Student: The target is an EthD family reductase from Sphingomonadaceae.

Target sequence: MYAIVGMLKRPPEWSRAQFRSWWLEEHAEIAKKLPGLRRYTVHPPTDAFDAVSGKLEGEPSQDGLAFLWFDDKEAAEAAFASPQGEHDRVTFGRTGVSVIIFGTAESREMLG

Starting nanobody, numbered sequentially along the chain: EVQLVESGGGLVQAGGSLRLSCVASGIIDPKSVRAWYRQPPGNERDWVATIRKSTEYYADSVKGRFTVSRDNAKNTLYLQMNSLEPEDTATYYCWDSKLKIWGQGTLVTVSS

This is the structural model for those sequences.
């Protein structure tokens, strides 16, 4: 399995509520139709954790975290080359939502 | 201007087979991601199958029943559809990622 990980930040003129409405009701409906998509999870951050103090403090630096799973890297690339992949990119350009995307082909269980 | 033209649609009984073709009027980049989509009556266009290089990807609903293939010498994309079900009734469209164009569609009707 290959995962695309997206971290999203709302444009300055949007509230968190406006971002979540767009993200969950509009953008996710587009993204879930990507060809070859096998699993799609979204994770609105609620808290920031200060690793030095050990306390949950402050605001999260990102407004959204998403995981998109494909069979392999080639499947993910084909999905982004699809009409839905183009539509997805256009929605970011029109709204001003920032996104950082990276891919990973490896997961390691460190507790076992 | 390159155009994609689908053919091979028609009326078929459940359990039957059809082979769809998508012929390009000009040269297709052999590295292009090629795909089939379908639009059931009154619904949005859904992904069916993708071929990229030597790898094929299928929607779960058609896996094991449909086969995508291509003949680069003839600029043609194929979809072999076996064990057809009434739920496969739709207009079928082909897509090319490099040209970013659709064909006009070919209607498949599966009767029970």
């Amino acid at each position: 399995m290959y995962a695309i990980v997206g971290m999203l930040k709302r444009p300055p003129e949007w509230s968190r509520a406006q971002f979540r409405s767009w993200w969950l009701e509009e953008h996710a409906e587009i993204a879930k139709k990507l060809p070859g998509l096998r699993r799609y999870t979204v994770h609105p951050p609620t808290d920031a954790f200060d690793a030095v103090s050990g306390k949950l403090e402050g605001e999260p630096s990102q407004d959204g975290l998403a995981f998109l799973w494909f069979d392999d890297k080639e499947a993910a690339e084909a999905a982004f080359a699809s009409p839905q992949g183009e539509h997805d990119r256009v929605t970011f350009g029109r709204t001003g939502v920032s996104v950082i995307i990276f891919g990973t082909a490896e997961s390691r269980e460190m507790l076992g | 201007e390159v155009q994609l033209v689908e053919s091979g649609g028609g009326l078929v009984q459940a359990g039957g087979s059809l082979r769809l073709s998508c012929v390009a009027s000009g040269i297709i980049d052999p590295k292009s991601v090629r795909a089939w989509y379908r639009q059931p009556p009154g619904n949005e266009r859904d992904w069916v199958a993708t071929i990229r290089k030597s790898t094929e990807y299928y929607a779960d609903s058609v896996k094991g029943r449909f086969t995508v293939s291509r003949d680069n010498a003839k600029n043609t994309l194929y979809l072999q559809m076996n064990s057809l079900e009434p739920e496969d009734t739709a207009t079928y469209y082909c897509w090319d990622s490099k040209l970013k164009i659709w064909g006009q569609g070919t209607l498949v009707t599966v009767s029970s």

All the structures and outcomes we discuss are computed predictions rather than measurements.

The binder's Lys100, in CDR3, only grazes the target's Glu86. Explain what K100R does to predicted binding.

Tutor: It impairs predicted binding, and the mutant has no reliable pose. Arginine keeps the charge, so its broader tip may fit less well, but so faint a contact explains little.

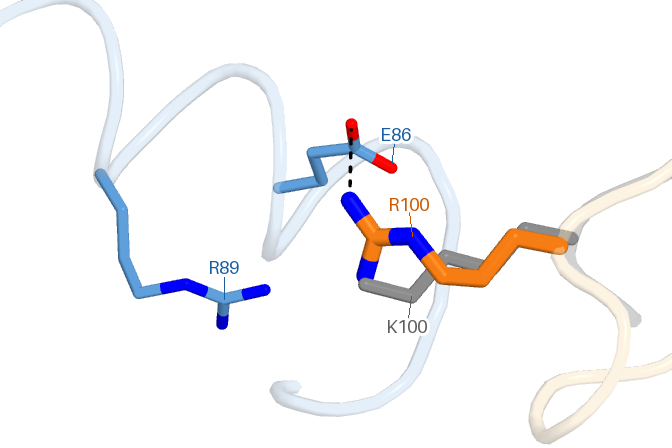
K100R near the target's Glu86 and Arg89, with the old side chain gray, the new one orange and target residues blue. Throughout, dashed lines are the polar contacts of just the one model drawn; only those that persist from model to model count as bonds in the text.

Student: Does K100Y, at that same position, leave the target bound more firmly than the reference, our best design so far?

Tutor: No, far less firmly in the prediction, with no dependable pose. Losing the positive charge near the target's Glu86 may contribute.

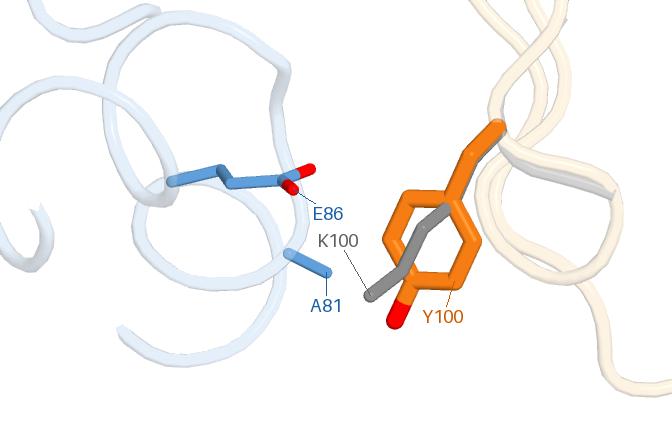
K100Y laid onto the reference pose, beside the target's Ala81 and Glu86.

Student: In the binder's CDR3, Trp95 rests on the target's Ser82 and Pro83, and Ser97 on its Ala81. Good or bad for binding: W95L+S97E?

Tutor: Very bad, as modelled, and the docking becomes uncertain. Leucine offers proline less surface, and glutamate brings charge beside a methyl group. Either could be responsible.

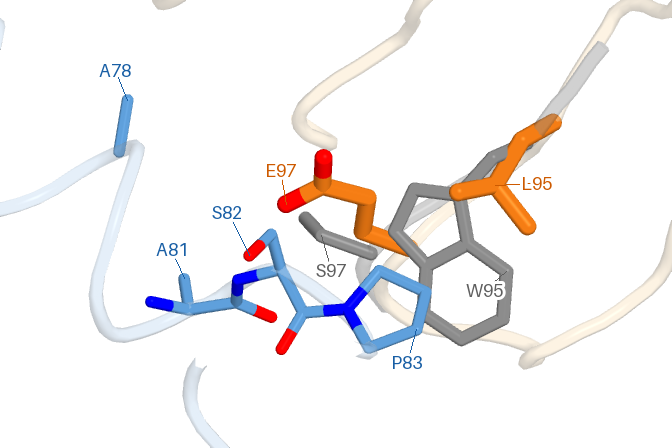
W95L+S97E with the target's Ala78, Ala81, Ser82 and Pro83.

Student: What does K100G do, removing the binder side chain that brushes the target's Glu86?

Tutor: It greatly impairs predicted binding, leaving no trustworthy pose. Glycine drops the charge and may loosen the loop.

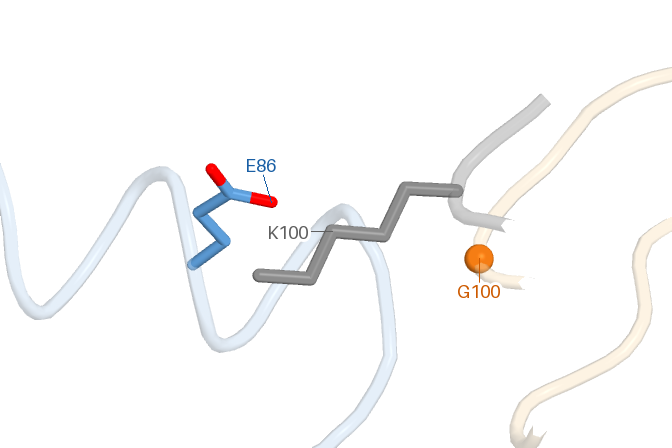
K100G near the target's Glu86.

Student: The binder's Arg52, in CDR2, lies against the target's Glu77 and forms a salt bridge with it. Does R52E give a firmer hold than the reference?

Tutor: No, a far weaker one is predicted, without a settled pose. An attractive pair becomes two negative charges, which probably repel.

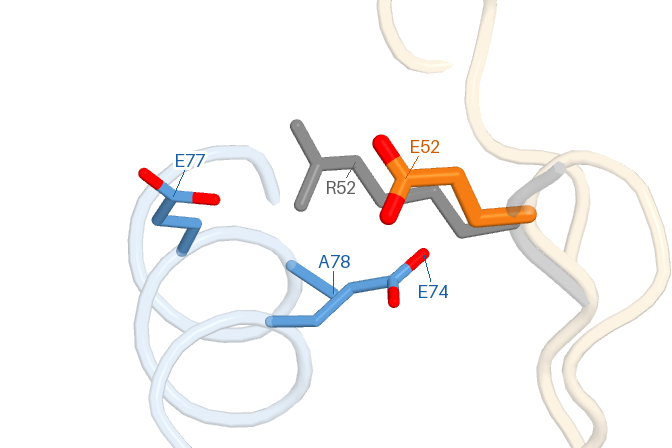
R52E laid onto the reference pose, with the target's Glu74, Glu77 and Ala78.

Student: The binder's Tyr57, in CDR2, touches the target's Asp72 and Ala75, hydrogen bonding to the former and to the latter's backbone. Ser97 meets the target's Ala81. Good or bad: Y57R+S97T?

Tutor: Very bad in the prediction, and no clear pose emerges. Arginine may be unable to mimic tyrosine's ring and hydroxyl, though threonine's added branch could also matter.

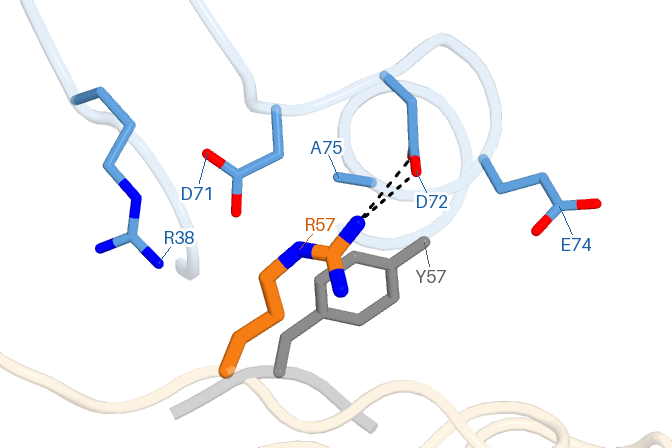
Y57R with the target's Arg38, Asp71, Asp72, Glu74 and Ala75.

Student: Explain what K100D does, reversing the binder's charge near the target's Glu86.

Tutor: It sharply impairs computed binding, and the pose is unreliable. Of these replacements for Lys100, arginine costs least, suggesting that positive charge helps here despite the minimal contact.

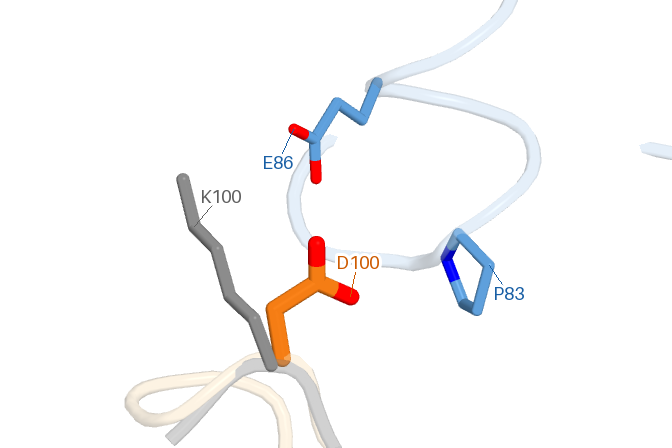
K100D laid onto the reference pose, near the target's Pro83 and Glu86.

Student: Next to Tyr57, with its bonds to the target's Asp72 and Ala75, the binder's Tyr58 makes a backbone hydrogen bond to the target's Arg38. Does Y57K+Y58H bind more firmly than the reference?

Tutor: No, much less firmly by prediction, with no convincing placement. Histidine could in principle keep a backbone bond, so I suspect the loss of Tyr57, but the replacements aren't separated.

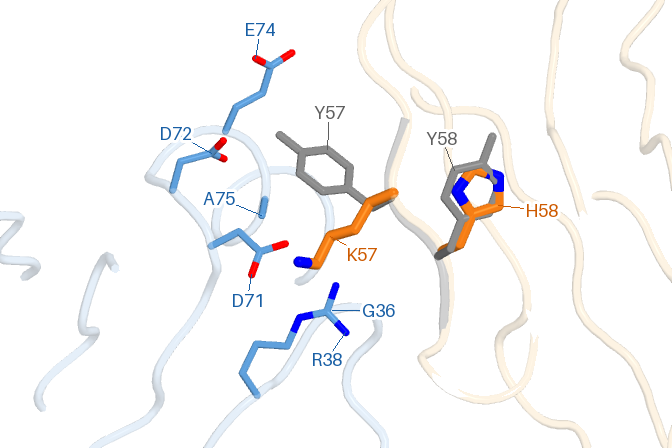
Y57K+Y58H laid onto the reference pose, with the target's Arg38, Asp72 and Ala75.

Student: The binder's Val33, in CDR1, touches the target's Ala78, while Arg52 pairs with its Glu77. Good or bad: V33E+R52K?

Tutor: Bad, according to the prediction. Glu33 still touches Ala78, and Lys52 keeps the salt bridge but no longer nestles against Glu77. That looser fit, or an added acid near an acidic helix, could explain it.

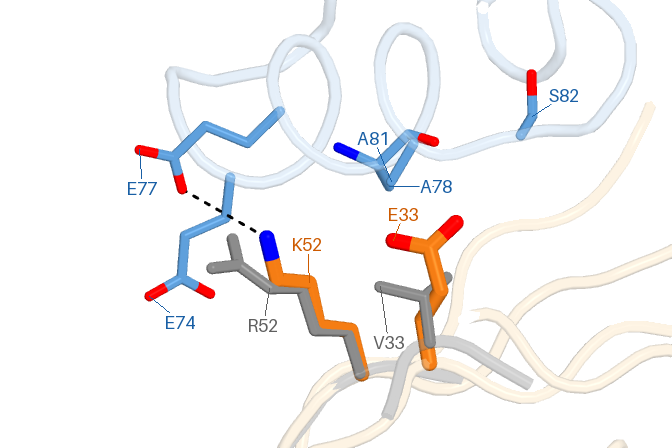
V33E+R52K with the target's Glu74, Glu77 and Ala78.

Student: What does Y57W+S97K do? The original residues contact the target's Asp72 and Ala75, and its Ala81, respectively.

Tutor: It severely impairs predicted binding and leaves the pose in doubt. Tryptophan is aromatic but bulkier and lacks the hydroxyl, while lysine may crowd Ala81.

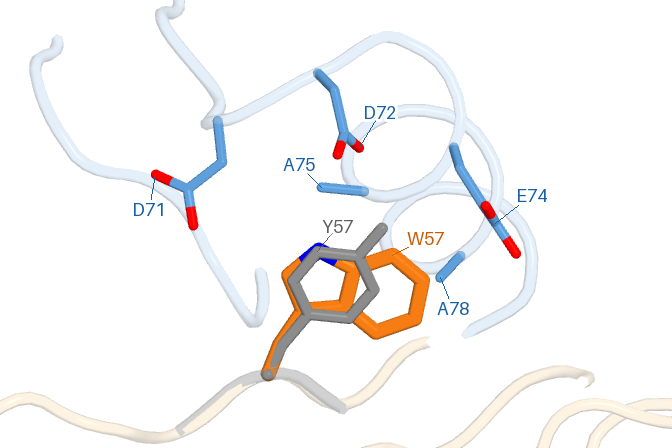
Y57W laid onto the reference pose, with the target's Asp71, Asp72, Glu74, Ala75 and Ala78.

Student: Y57T+Y58W replaces the binder tyrosines that bond to the target's Asp72, Ala75 and Arg38. Is the hold firmer than the reference's?

Tutor: No, it is expected to be far weaker, with no secure pose. Threonine's hydroxyl probably cannot reach as far as tyrosine's, and tryptophan's bulk may add trouble.

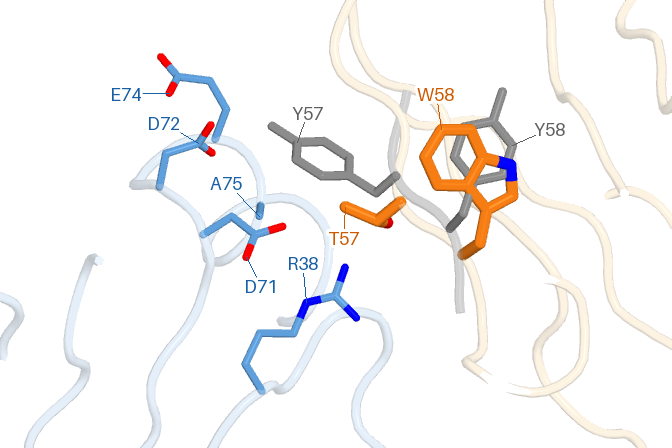
Y57T+Y58W with the target's Arg38, Asp72 and Ala75.

Student: The binder's Thr55, in CDR2, just skims the target's Glu74. Good or bad: T55K?

Tutor: Good for predicted binding, and this mutant becomes the reference. Lys55 lies along Glu74 and forms salt bridges with both it and the target's Asp72. A long, positive side chain seems to reach acids that threonine leaves largely unused.

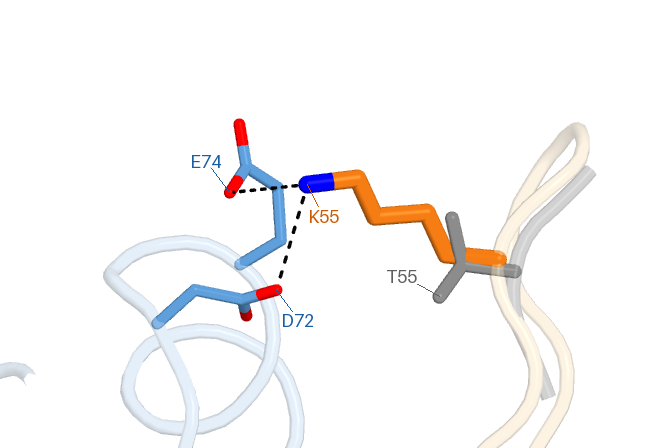
T55K with the target's Asp72 and Glu74.

Student: In this reference, Arg52 pairs with the target's Glu77. Tyr57 keeps its hydrogen bonds and lies against the target's Asp71, Asp72, Glu74 and Ala75. Explain what R52L+Y57R does.

Tutor: It greatly impairs modelled binding. Leu52 touches Glu74 but cannot pair with Glu77. Arg57 bridges to Asp72 and touches Ala75, without tyrosine's hydrogen bonds.

Elsewhere, the binder's Val33, Tyr37 and Trp95 gain contacts with the target's Ala81, Pro83 and Ser82, respectively. However, its Tyr58 and Asp60 both release the target's Arg38. The binder seems to shift, giving up more than it gains.

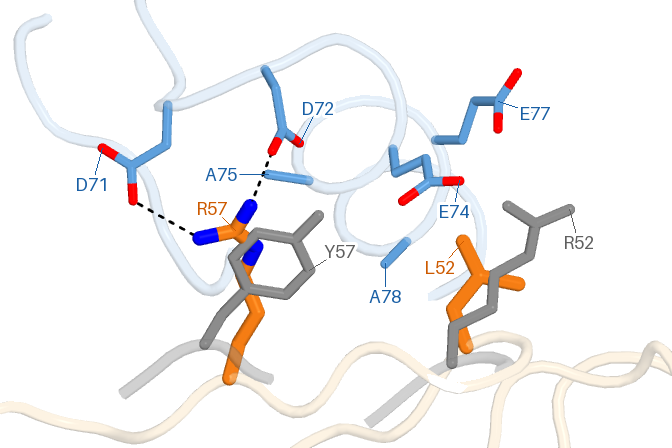
R52L+Y57R with the target's Asp72, Glu74, Ala75 and Glu77.

Student: The binder's Lys31, in CDR1, has no lasting target contact, and Arg52 has its bridge to the target's Glu77. Does K31S+R52Y bind more firmly than the reference?

Tutor: Yes, more firmly in the prediction, so it becomes the reference. Ser31 makes no stable contact either. Tyr52 spreads over the target's Glu74, Glu77 and Ala78 and hydrogen bonds to Glu77, while the binder's Lys53 takes over the salt bridge. This plausibly adds packing without sacrificing the charge pair, though this mutant alone cannot apportion credit.

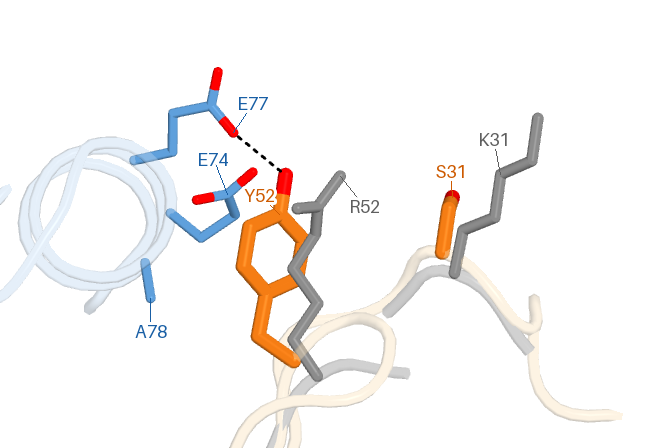
K31S+R52Y with the target's Glu74, Glu77 and Ala78.

Student: Good or bad: Y52R, removing that ring from the target's Glu74, Glu77 and Ala78 while keeping Ser31?

Tutor: Bad, as computed. The restored arginine finds no consistent contact, and the binder's Lys53 loses its bridge to Glu77. This isolates the benefit of Tyr52 when Ser31 is present; Ser31's own contribution remains unclear.

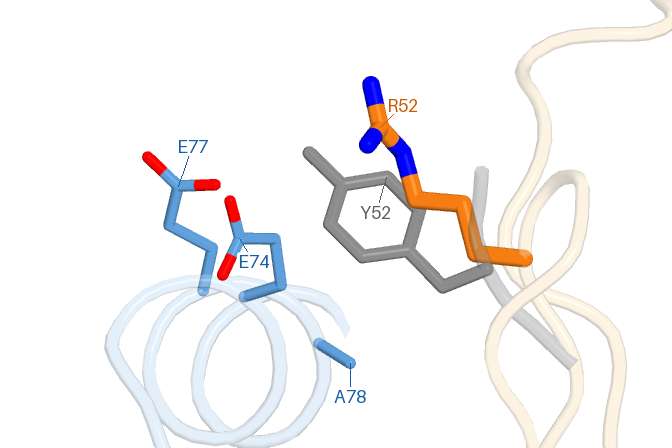
Y52R with the target's Glu74, Glu77 and Ala78.

Student: Tyr52 covers that same patch, and the binder's Ser97 now hardly reaches the target's Ala81. What does Y52K+S97L do?

Tutor: It strongly impairs predicted binding. Lys52 bridges to the target's Glu77, touches Glu74 and hydrogen bonds to its backbone, and Leu97 rests on Ala81. Yet the binder loses Val33's contact with Ala78, Lys53's bridge to Glu77 and Tyr57's bond to the Ala75 backbone. Either replacement may be unsettling the wider interface.

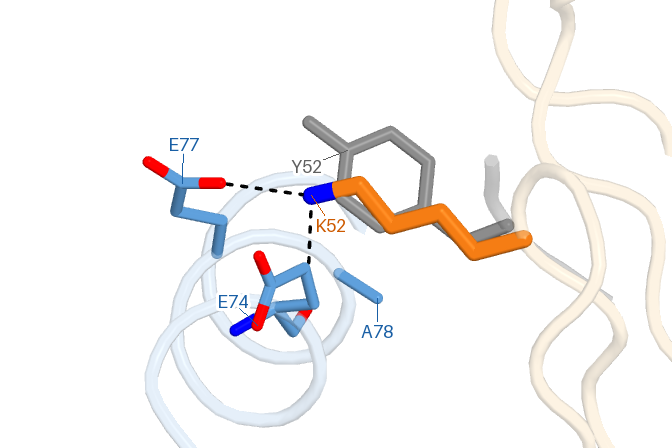
Y52K with the target's Glu74, Glu77 and Ala78.

Student: Which design is best overall?

Tutor: The one carrying K31S+R52Y+T55K. It is predicted to bind far better than the starting nanobody, and its interface is modelled with confidence.

Final sequence: EVQLVESGGGLVQAGGSLRLSCVASGIIDPSSVRAWYRQPPGNERDWVATIYKSKEYYADSVKGRFTVSRDNAKNTLYLQMNSLEPEDTATYYCWDSKLKIWGQGTLVTVSS

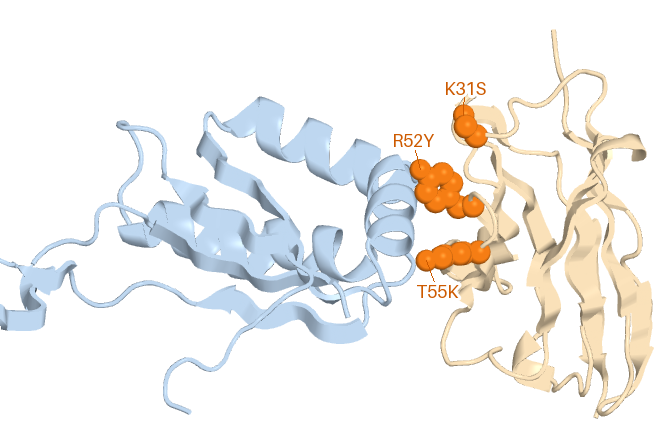
The whole final complex, with the target pale blue, the binder pale orange and side chains that differ from the start as orange spheres.

Student: What does this target want from a binder?

Tutor: The predictions favor a CDR2 that meets the target's acidic Asp72, Glu74 and Glu77 with both rings and positive charges. Tyrosines at binder positions 52 and 57 supply packing and hydrogen bonds, while lysines at 53 and 55 supply salt bridges.

Around that core, the binder's Val33 meets the target's Ala78. Its aromatic Tyr37, Trp95 and Trp102 gather on Pro83, and Trp47 covers Pro35 and Gly36. The binder's Glu44 pairs with the target's Lys33, and Tyr58 and Asp60 hold Arg38, although the binder's Lys63 puts a like charge nearby.

The predictions also favor keeping Lys100 and disfavor an acid at 52. Every mutant replacing Tyr57 or Ser97 fares much worse, though always with a second replacement present. Above all, they argue against gaining a local salt bridge at the expense of contacts across the rest of the interface.